Side-chain edits in a nanobody designed against PrtN

The target was the pyocin activator protein PrtN from Alteromonadales.

Target sequence: MEKSQLDELTNDIERELYSYIGPLLFGKHLYAALGFSSHDAFRQALSRKTIPVEIFTLPNRRGRFALSREVARWLASERLKPKRIKEEIQT

Starting nanobody, numbered sequentially along the chain: QLQLVESGGGLVQAGGSLRLSCTASGSTILMGWFRQGPGKEREFVAYIFSKSGNTYYADSVKGRFTISRDNAKNTLYLQMNSLKSEDTAVYYCAALAVSPDALQFVWGKGTRVTVSS

Backbone model:
């Protein structure tokens, strides 16, 4: 996939994330989008500093956040290597 | 839980055509096809976005494959023309599923396409 096509894919994913969720990902939306099966797995990766997008906190809000744009960029690049994207199945 | 069910795979001679189908059980923001050939890593084939209809293709299939979607049937298609032996692979439907509680990438079980010379 060419770089310009990758940029367009990123923009489309971000637009959809805005529509369904908003400009920030947190909670299950965040860790599931990054491929973690649980909040604990996400916290372990956070402590090991292995998370591929910037994670930040906000004043007066508990928990961890990422910009939908940055997660969209990461999702777009991982679509070229699908074995890196993990499904979450609850049955 | 989003479920993806592929169909349409089979044996076809080089130069021939096949159409793959994938029915989704729930809401998606994008759907697409990946494939895994013998001894190879899984690779991207094509995407289509549910709302905009925007499409993206791997260079290896541009001009030969067409991705489309029937929103009323919640069904994704891949029209594969001018098939080559290197197109032999298991083809996987994939989707970025969205719900109030989850945002995740989901895979189907795959459908096998074999292109003979």
């Amino acid at each position: 996939m060419e770089k310009s096509q990758l940029d367009e894919l990123t923009n489309d994913i971000e637009r959809e994330l805005y529509s369904y969720i908003g400009p920030l990902l947190f909670g299950k939306h965040l860790y599931a989008a990054l491929g973690f099966s649980s909040h604990d797995a996400f916290r372990q990766a956070l402590s090991r500093k292995t998370i591929p997008v910037e994670i930040f906190t906000l004043p007066n809000r508990r928990g961890r956040f990422a910009l939908s744009r940055e997660v969209a960029r990461w999702l777009a690049s991982e679509r070229l290597k699908p074995k890196r994207i993990k499904e979450e199945i609850q049955t | 839980q989003l479920q993806l069910v592929e169909s349409g795979g089979g044996l076809v001679q080089a130069g021939g055509s096949l159409r793959l189908s994938c029915t989704a059980s729930g809401s998606t923001i994008l759907m697409g096809w990946f494939r895994q050939g013998p001894g190879k890593e899984r690779e991207f084939v094509a995407y289509i976005f549910s709302k905009s209809g925007n499409t993206y293709y791997a260079d290896s299939v541009k001009g030969r494959f067409t991705i489309s979607r029937d929103n009323a049937k919640n069904t994704l298609y891949l029209q594969m023309n001018s098939l080559k032996s290197e197109d032999t692979a298991v083809y996987y439907c994939a989707a970025l599923a969205v719900s109030p509680d989850a945002l995740q990438f989901v895979w189907g079980k795959g459908t096998r396409v074999t292109v003979s010379s």

All structures here were modeled, and every effect on binding is an estimate that no experiment has tested.

The first mutant was Y47→I + F49→H. The nanobody's Y47 had rested against target L9, and its F49 against target L9, D12, I13 and E16. Predicted affinity fell, so the starting design remained the parent. The mutant could not be placed reliably on the target, leaving no contacts to show which edit was responsible.

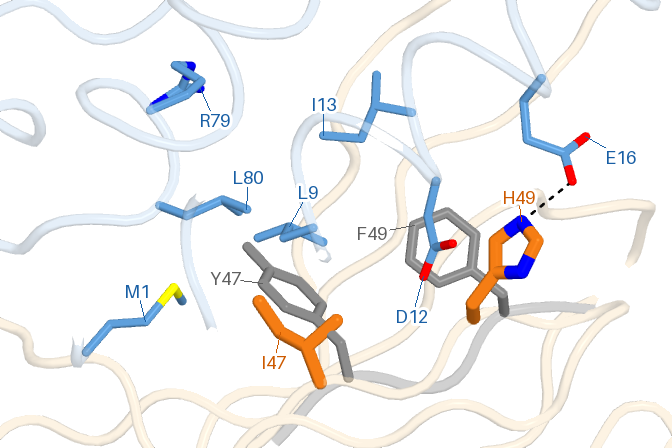
Y47→I + F49→H near target L9, D12, I13 and E16, with old side chains gray, new ones orange and target residues blue. Here and below, any dashes link polar atoms that lie close in one sampled model; the discussion ignores those that don't recur across predictions.

N54→H replaced an asparagine that hydrogen-bonded to target D12. Predicted affinity was essentially unchanged, and the edit was set aside. Histidine made the same bond, which suggests that either polar side chain could do this job.

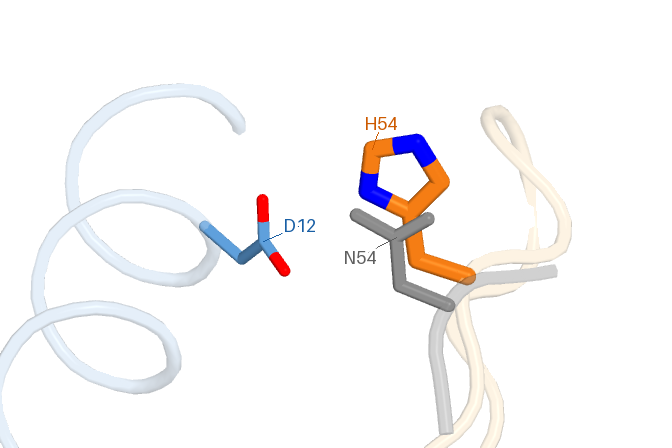
N54→H beside target D12.

K51→R changed a lysine that hydrogen-bonded to target S19 and lay against Y20. Predicted affinity rose, and this mutant became the parent. Arginine kept the S19 bond while packing against target E16 and forming a salt bridge with it. Its broad guanidinium group was probably better able to engage the acid and the hydroxyl together.

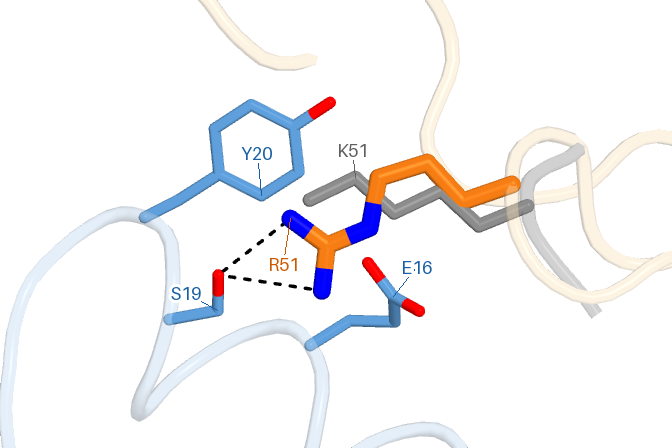
K51→R with target E16, S19 and Y20.

F49→M exchanged the ring that covered target L9, D12, I13 and E16 for a flexible chain. This raised predicted affinity and was carried forward. Methionine touched only D12, while nanobody R51 gained contact with target Y20 and nanobody Y57 lost its backbone hydrogen bond to target Q5. A slimmer residue may have let its neighbors settle better, though the contacts do not clearly explain the gain.

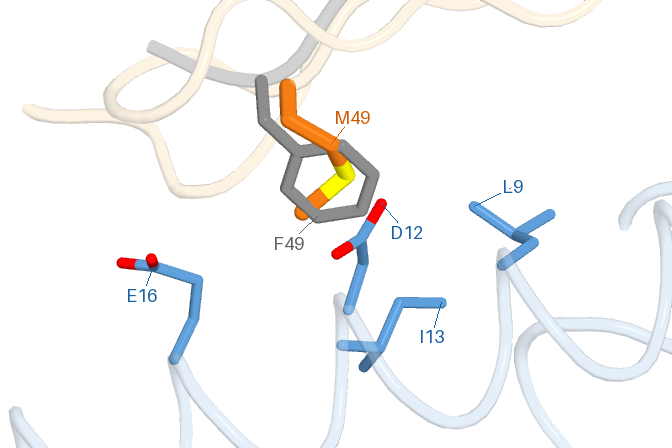
F49→M with target L9, D12, I13 and E16.

S52→N + N54→H altered a serine with no lasting target contact and the asparagine bonded to target D12. Predicted affinity rose, and both edits entered the parent. N52 and H54 each hydrogen-bonded to D12, and H54 also packed against it. Since N54→H alone had been neutral in an earlier parent, the new bond from N52 was the likelier cause.

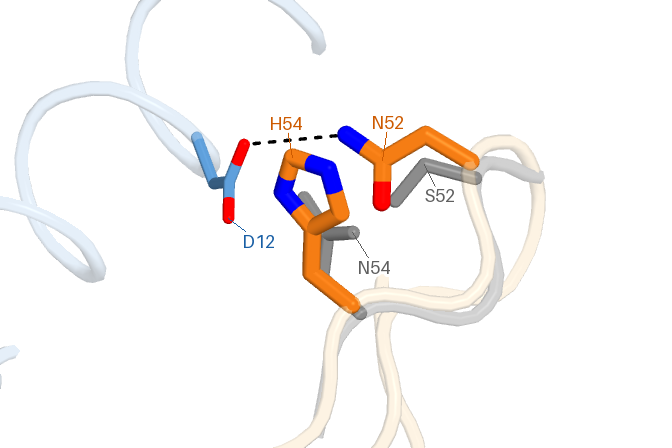
S52→N + N54→H around target D12.

D101→E lengthened an acidic side chain that only grazed target K28 and H29. Predicted affinity held about level, and the parent kept D101. Glutamate also just brushed those residues, so its extra reach apparently added little.

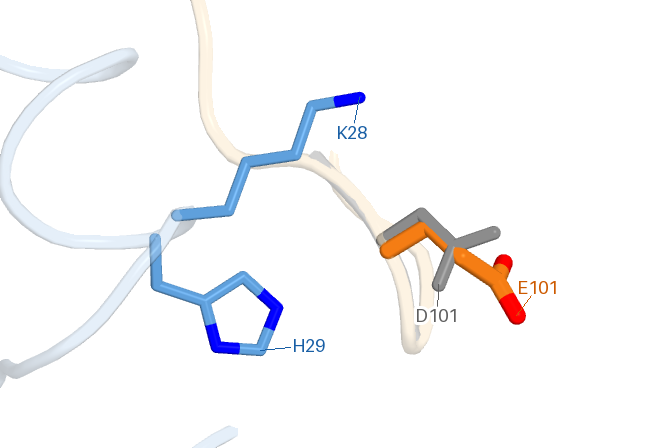
D101→E near target K28 and H29.

R51→L + D101→E paired that peripheral edit with removal of the arginine, which in this parent formed the salt bridge to target E16, packed against E16 and Y20, and hydrogen-bonded to S19 and Y20. Predicted affinity fell, and neither edit was kept. Leucine touched E16 and bonded to it through the backbone, but the arginine's other interactions vanished. With D101→E neutral alone, those losses were the probable cause.

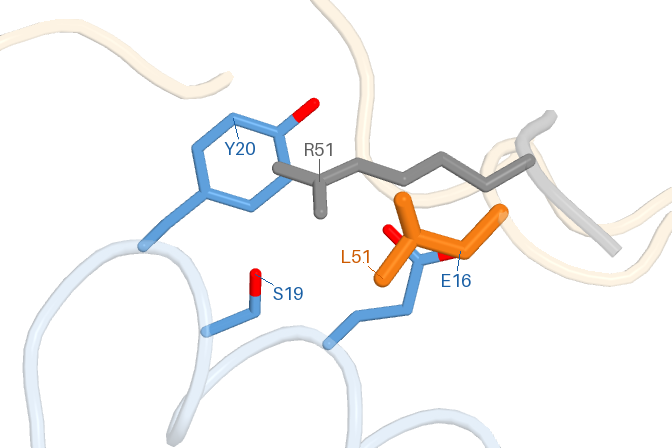
R51→L with target E16, S19 and Y20.

S99→L enlarged a serine whose backbone hydrogen-bonded to target H29. The mutant was discarded after predicted affinity fell. That bond survived, but nanobody P100 lost its own to H29, and nanobody L96 and L103 parted from target L75 and L25, respectively. The bulkier residue probably rearranged the loop, at a cost that a new salt bridge from nanobody D101 to target K28 did not repay.

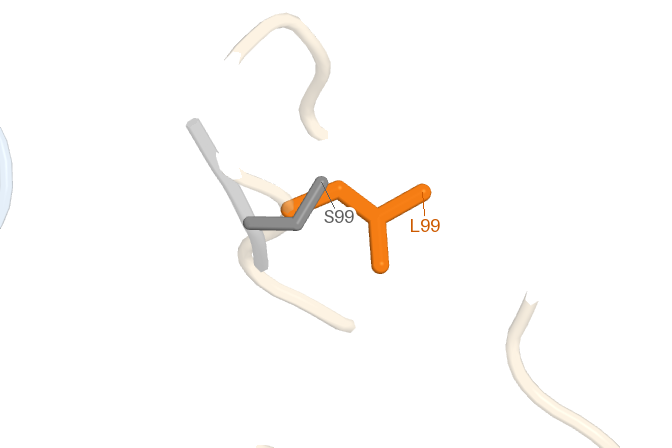
S99→L, with no target residue near enough to be drawn.

I29→K + Y56→V changed an isoleucine lying against target E16 and Y20, and a tyrosine that packed along target Q5, E8 and L9 while hydrogen-bonding to D12 and the helix backbone. Predicted affinity fell sharply, and the parent stood. The nanobody shifted on the target. K29 kept the isoleucine's partners and added a bond to Y20, whereas V56 touched only E8. Losing the tyrosine's network is a plausible explanation, but neither edit was tried alone.

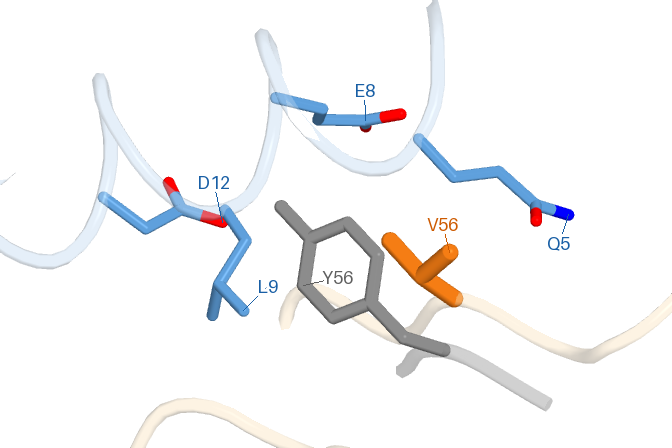
Y56→V with target Q5, E8, L9 and D12.

R51→Y put an aromatic ring in place of the arginine that engaged target E16, S19 and Y20. A large fall in predicted affinity ruled it out. Tyrosine retained only the packing against E16, suggesting that bulk could not replace the arginine's charge and hydrogen bonds.

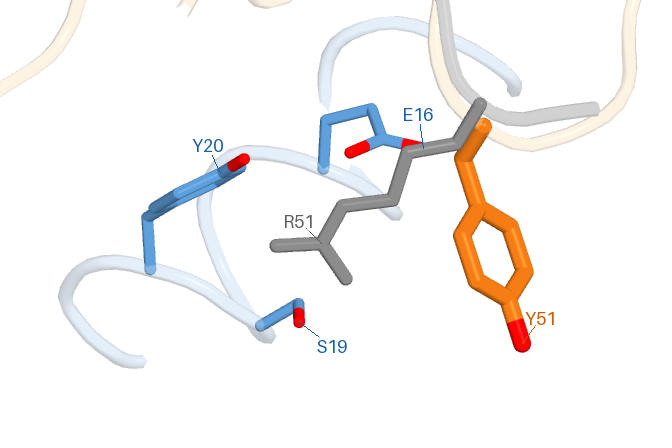
R51→Y with target E16, S19 and Y20.

R51→D + S99→I replaced both the arginine paired with target E16 and the serine whose backbone bonded to target H29. Predicted affinity fell steeply, and the pair was dropped. No dependable binding arrangement emerged. An aspartate facing E16 would be expected to repel it, although the two edits' effects could not be separated.

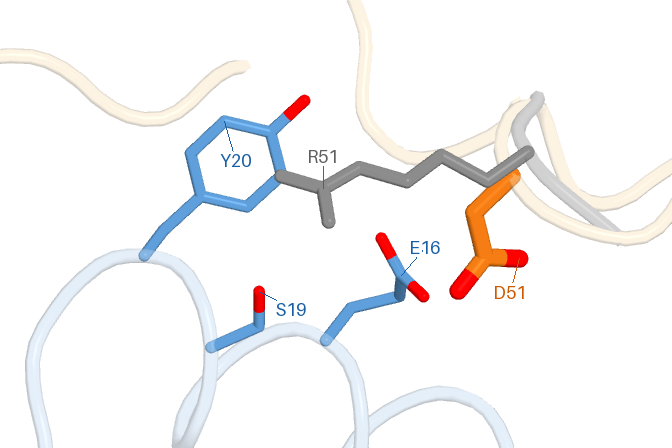
R51→D laid onto the parent's pose, with target E16, S19 and Y20.

R51→K + S99→T made conservative changes at the same positions, one facing target E16, S19 and Y20 and the other target H29. Predicted affinity fell, leaving the parent in place. Threonine preserved the backbone bond, but lysine merely packed against E16, without a salt bridge. This fit the earlier preference for arginine, though threonine may have contributed.

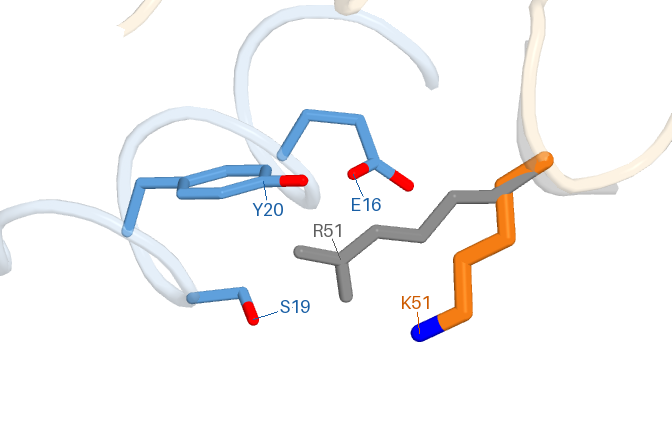
R51→K with target E16, S19 and Y20.

M49→F restored the original ring where methionine touched only target D12. The reversal lowered predicted affinity, so methionine stayed. Phenylalanine again contacted target L9, D12, I13 and E16, yet it had now trailed methionine in two backgrounds. How comfortably this side chain fit may have mattered more than how much it touched.

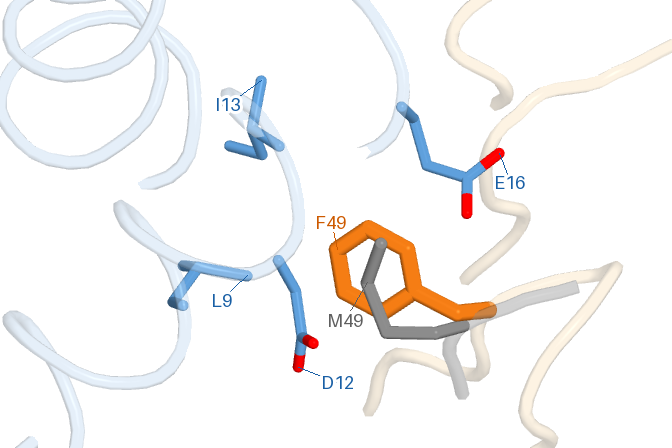
M49→F with target L9, D12, I13 and E16.

F105→Q swapped a ring that leaned on target R79 and L80 for a polar amide. Predicted affinity fell, and F105 was retained. Glutamine reached L80 but not R79, and nanobody S99 lost its bond to target H29. The flat ring probably offered a better surface for the long side chain of R79.

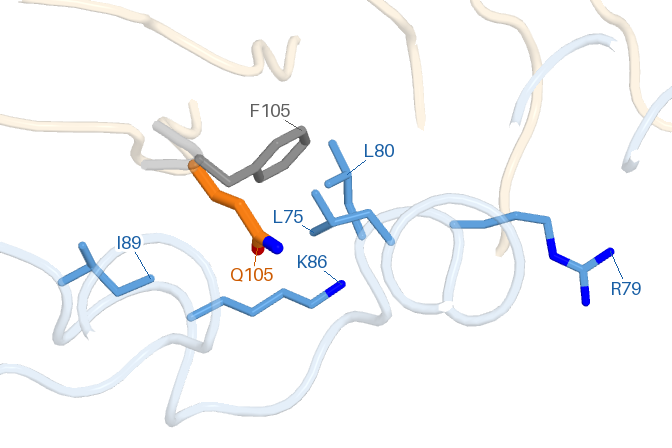
F105→Q near target L75, R79 and L80.

S99→G removed the side chain from the serine whose backbone bonded to target H29. Predicted affinity fell, and the edit went no further. Glycine made no steady contact. As with leucine here, nanobody P100, L96 and L103 lost interactions while D101 gained a salt bridge to target K28. Since both larger and smaller residues did this, serine probably helped set the loop's shape.

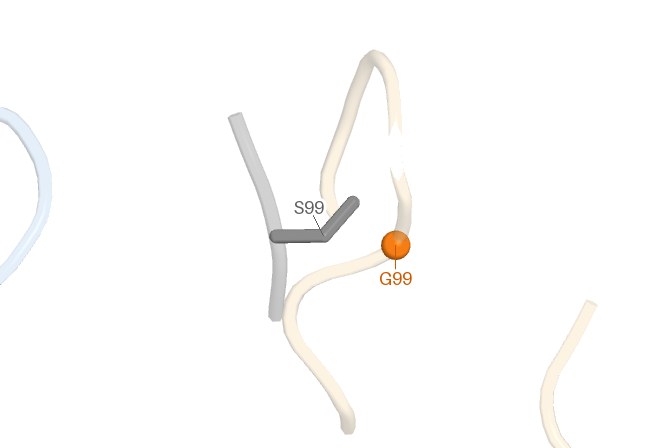
S99→G, with no target residue within drawing distance.

Y47→L replaced a tyrosine that touched target M1, L9 and L80 and hydrogen-bonded to the L80 backbone. Predicted affinity rose, making this mutant the parent. Leucine kept only the L9 and L80 contacts, and nanobody M49 now reached target I13. A compact aliphatic side chain may have fitted better between the target's leucines. The earlier isoleucine here branched differently and came with F49→H, so it was not an equivalent test.

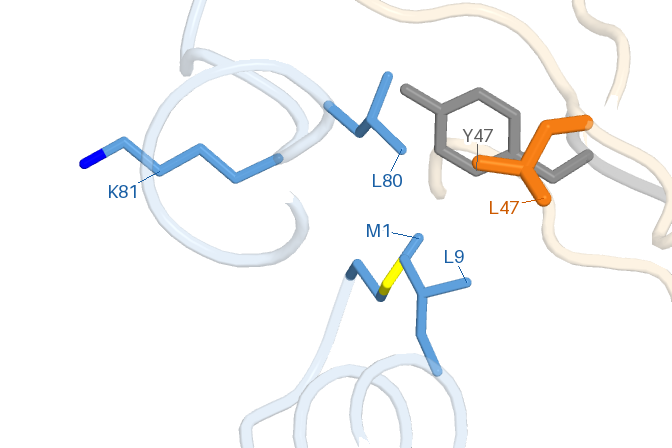
Y47→L with target M1, L9, L80 and K81.

Q104→I changed a glutamine resting against target A32. Predicted affinity fell, and the parent kept glutamine. Isoleucine still touched A32, but nanobody L103 lost target L25 and nanobody L47 lost target L80. Branching close to the backbone may have nudged the loop and loosened packing elsewhere.

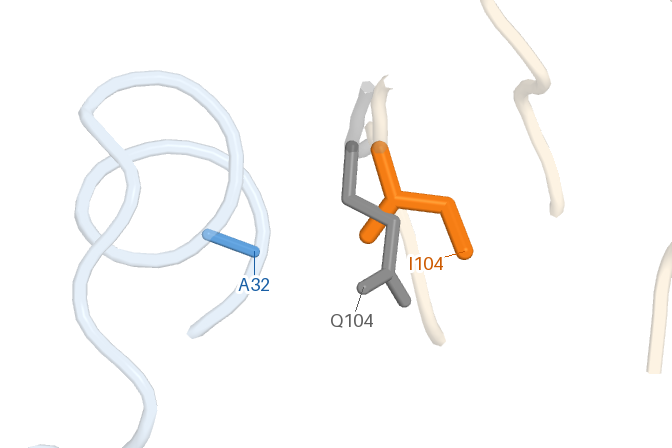
Q104→I beside target A32.

The best design carried Y47→L + F49→M + K51→R + S52→N + N54→H, and its predicted affinity was far above that of the start, with a confidently modeled interface.

Final sequence: QLQLVESGGGLVQAGGSLRLSCTASGSTILMGWFRQGPGKEREFVALIMSRNGHTYYADSVKGRFTISRDNAKNTLYLQMNSLKSEDTAVYYCAALAVSPDALQFVWGKGTRVTVSS

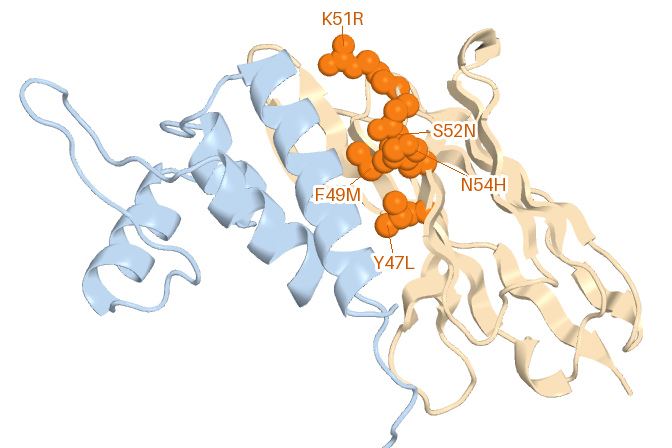
The whole final complex, with the target pale blue, the nanobody pale orange and side chains that differ from the start as orange spheres.

Against this target, the predictions favored a binder that met the acidic face of the first helix with well-placed polar groups: arginine at 51 for target E16, S19 and Y20, and hydrogen-bonding side chains at 52, 54 and 56 around target D12. Beside these, they preferred leucine at 47 and methionine at 49 to the original rings for packing near target L9, I13 and L80. In the nanobody's long loop, they favored keeping serine at 99, glutamine at 104 and phenylalanine at 105, with the backbone bonded to target H29 and nanobody L103 settled among target L17, I21, L25 and A33.

The predictions argued against replacing the nanobody's R51, even with lysine, against enlarging or removing the side chain at 99, and against isoleucine at 104 or glutamine at 105. They also strongly disfavored putting lysine at 29 together with a short valine at 56.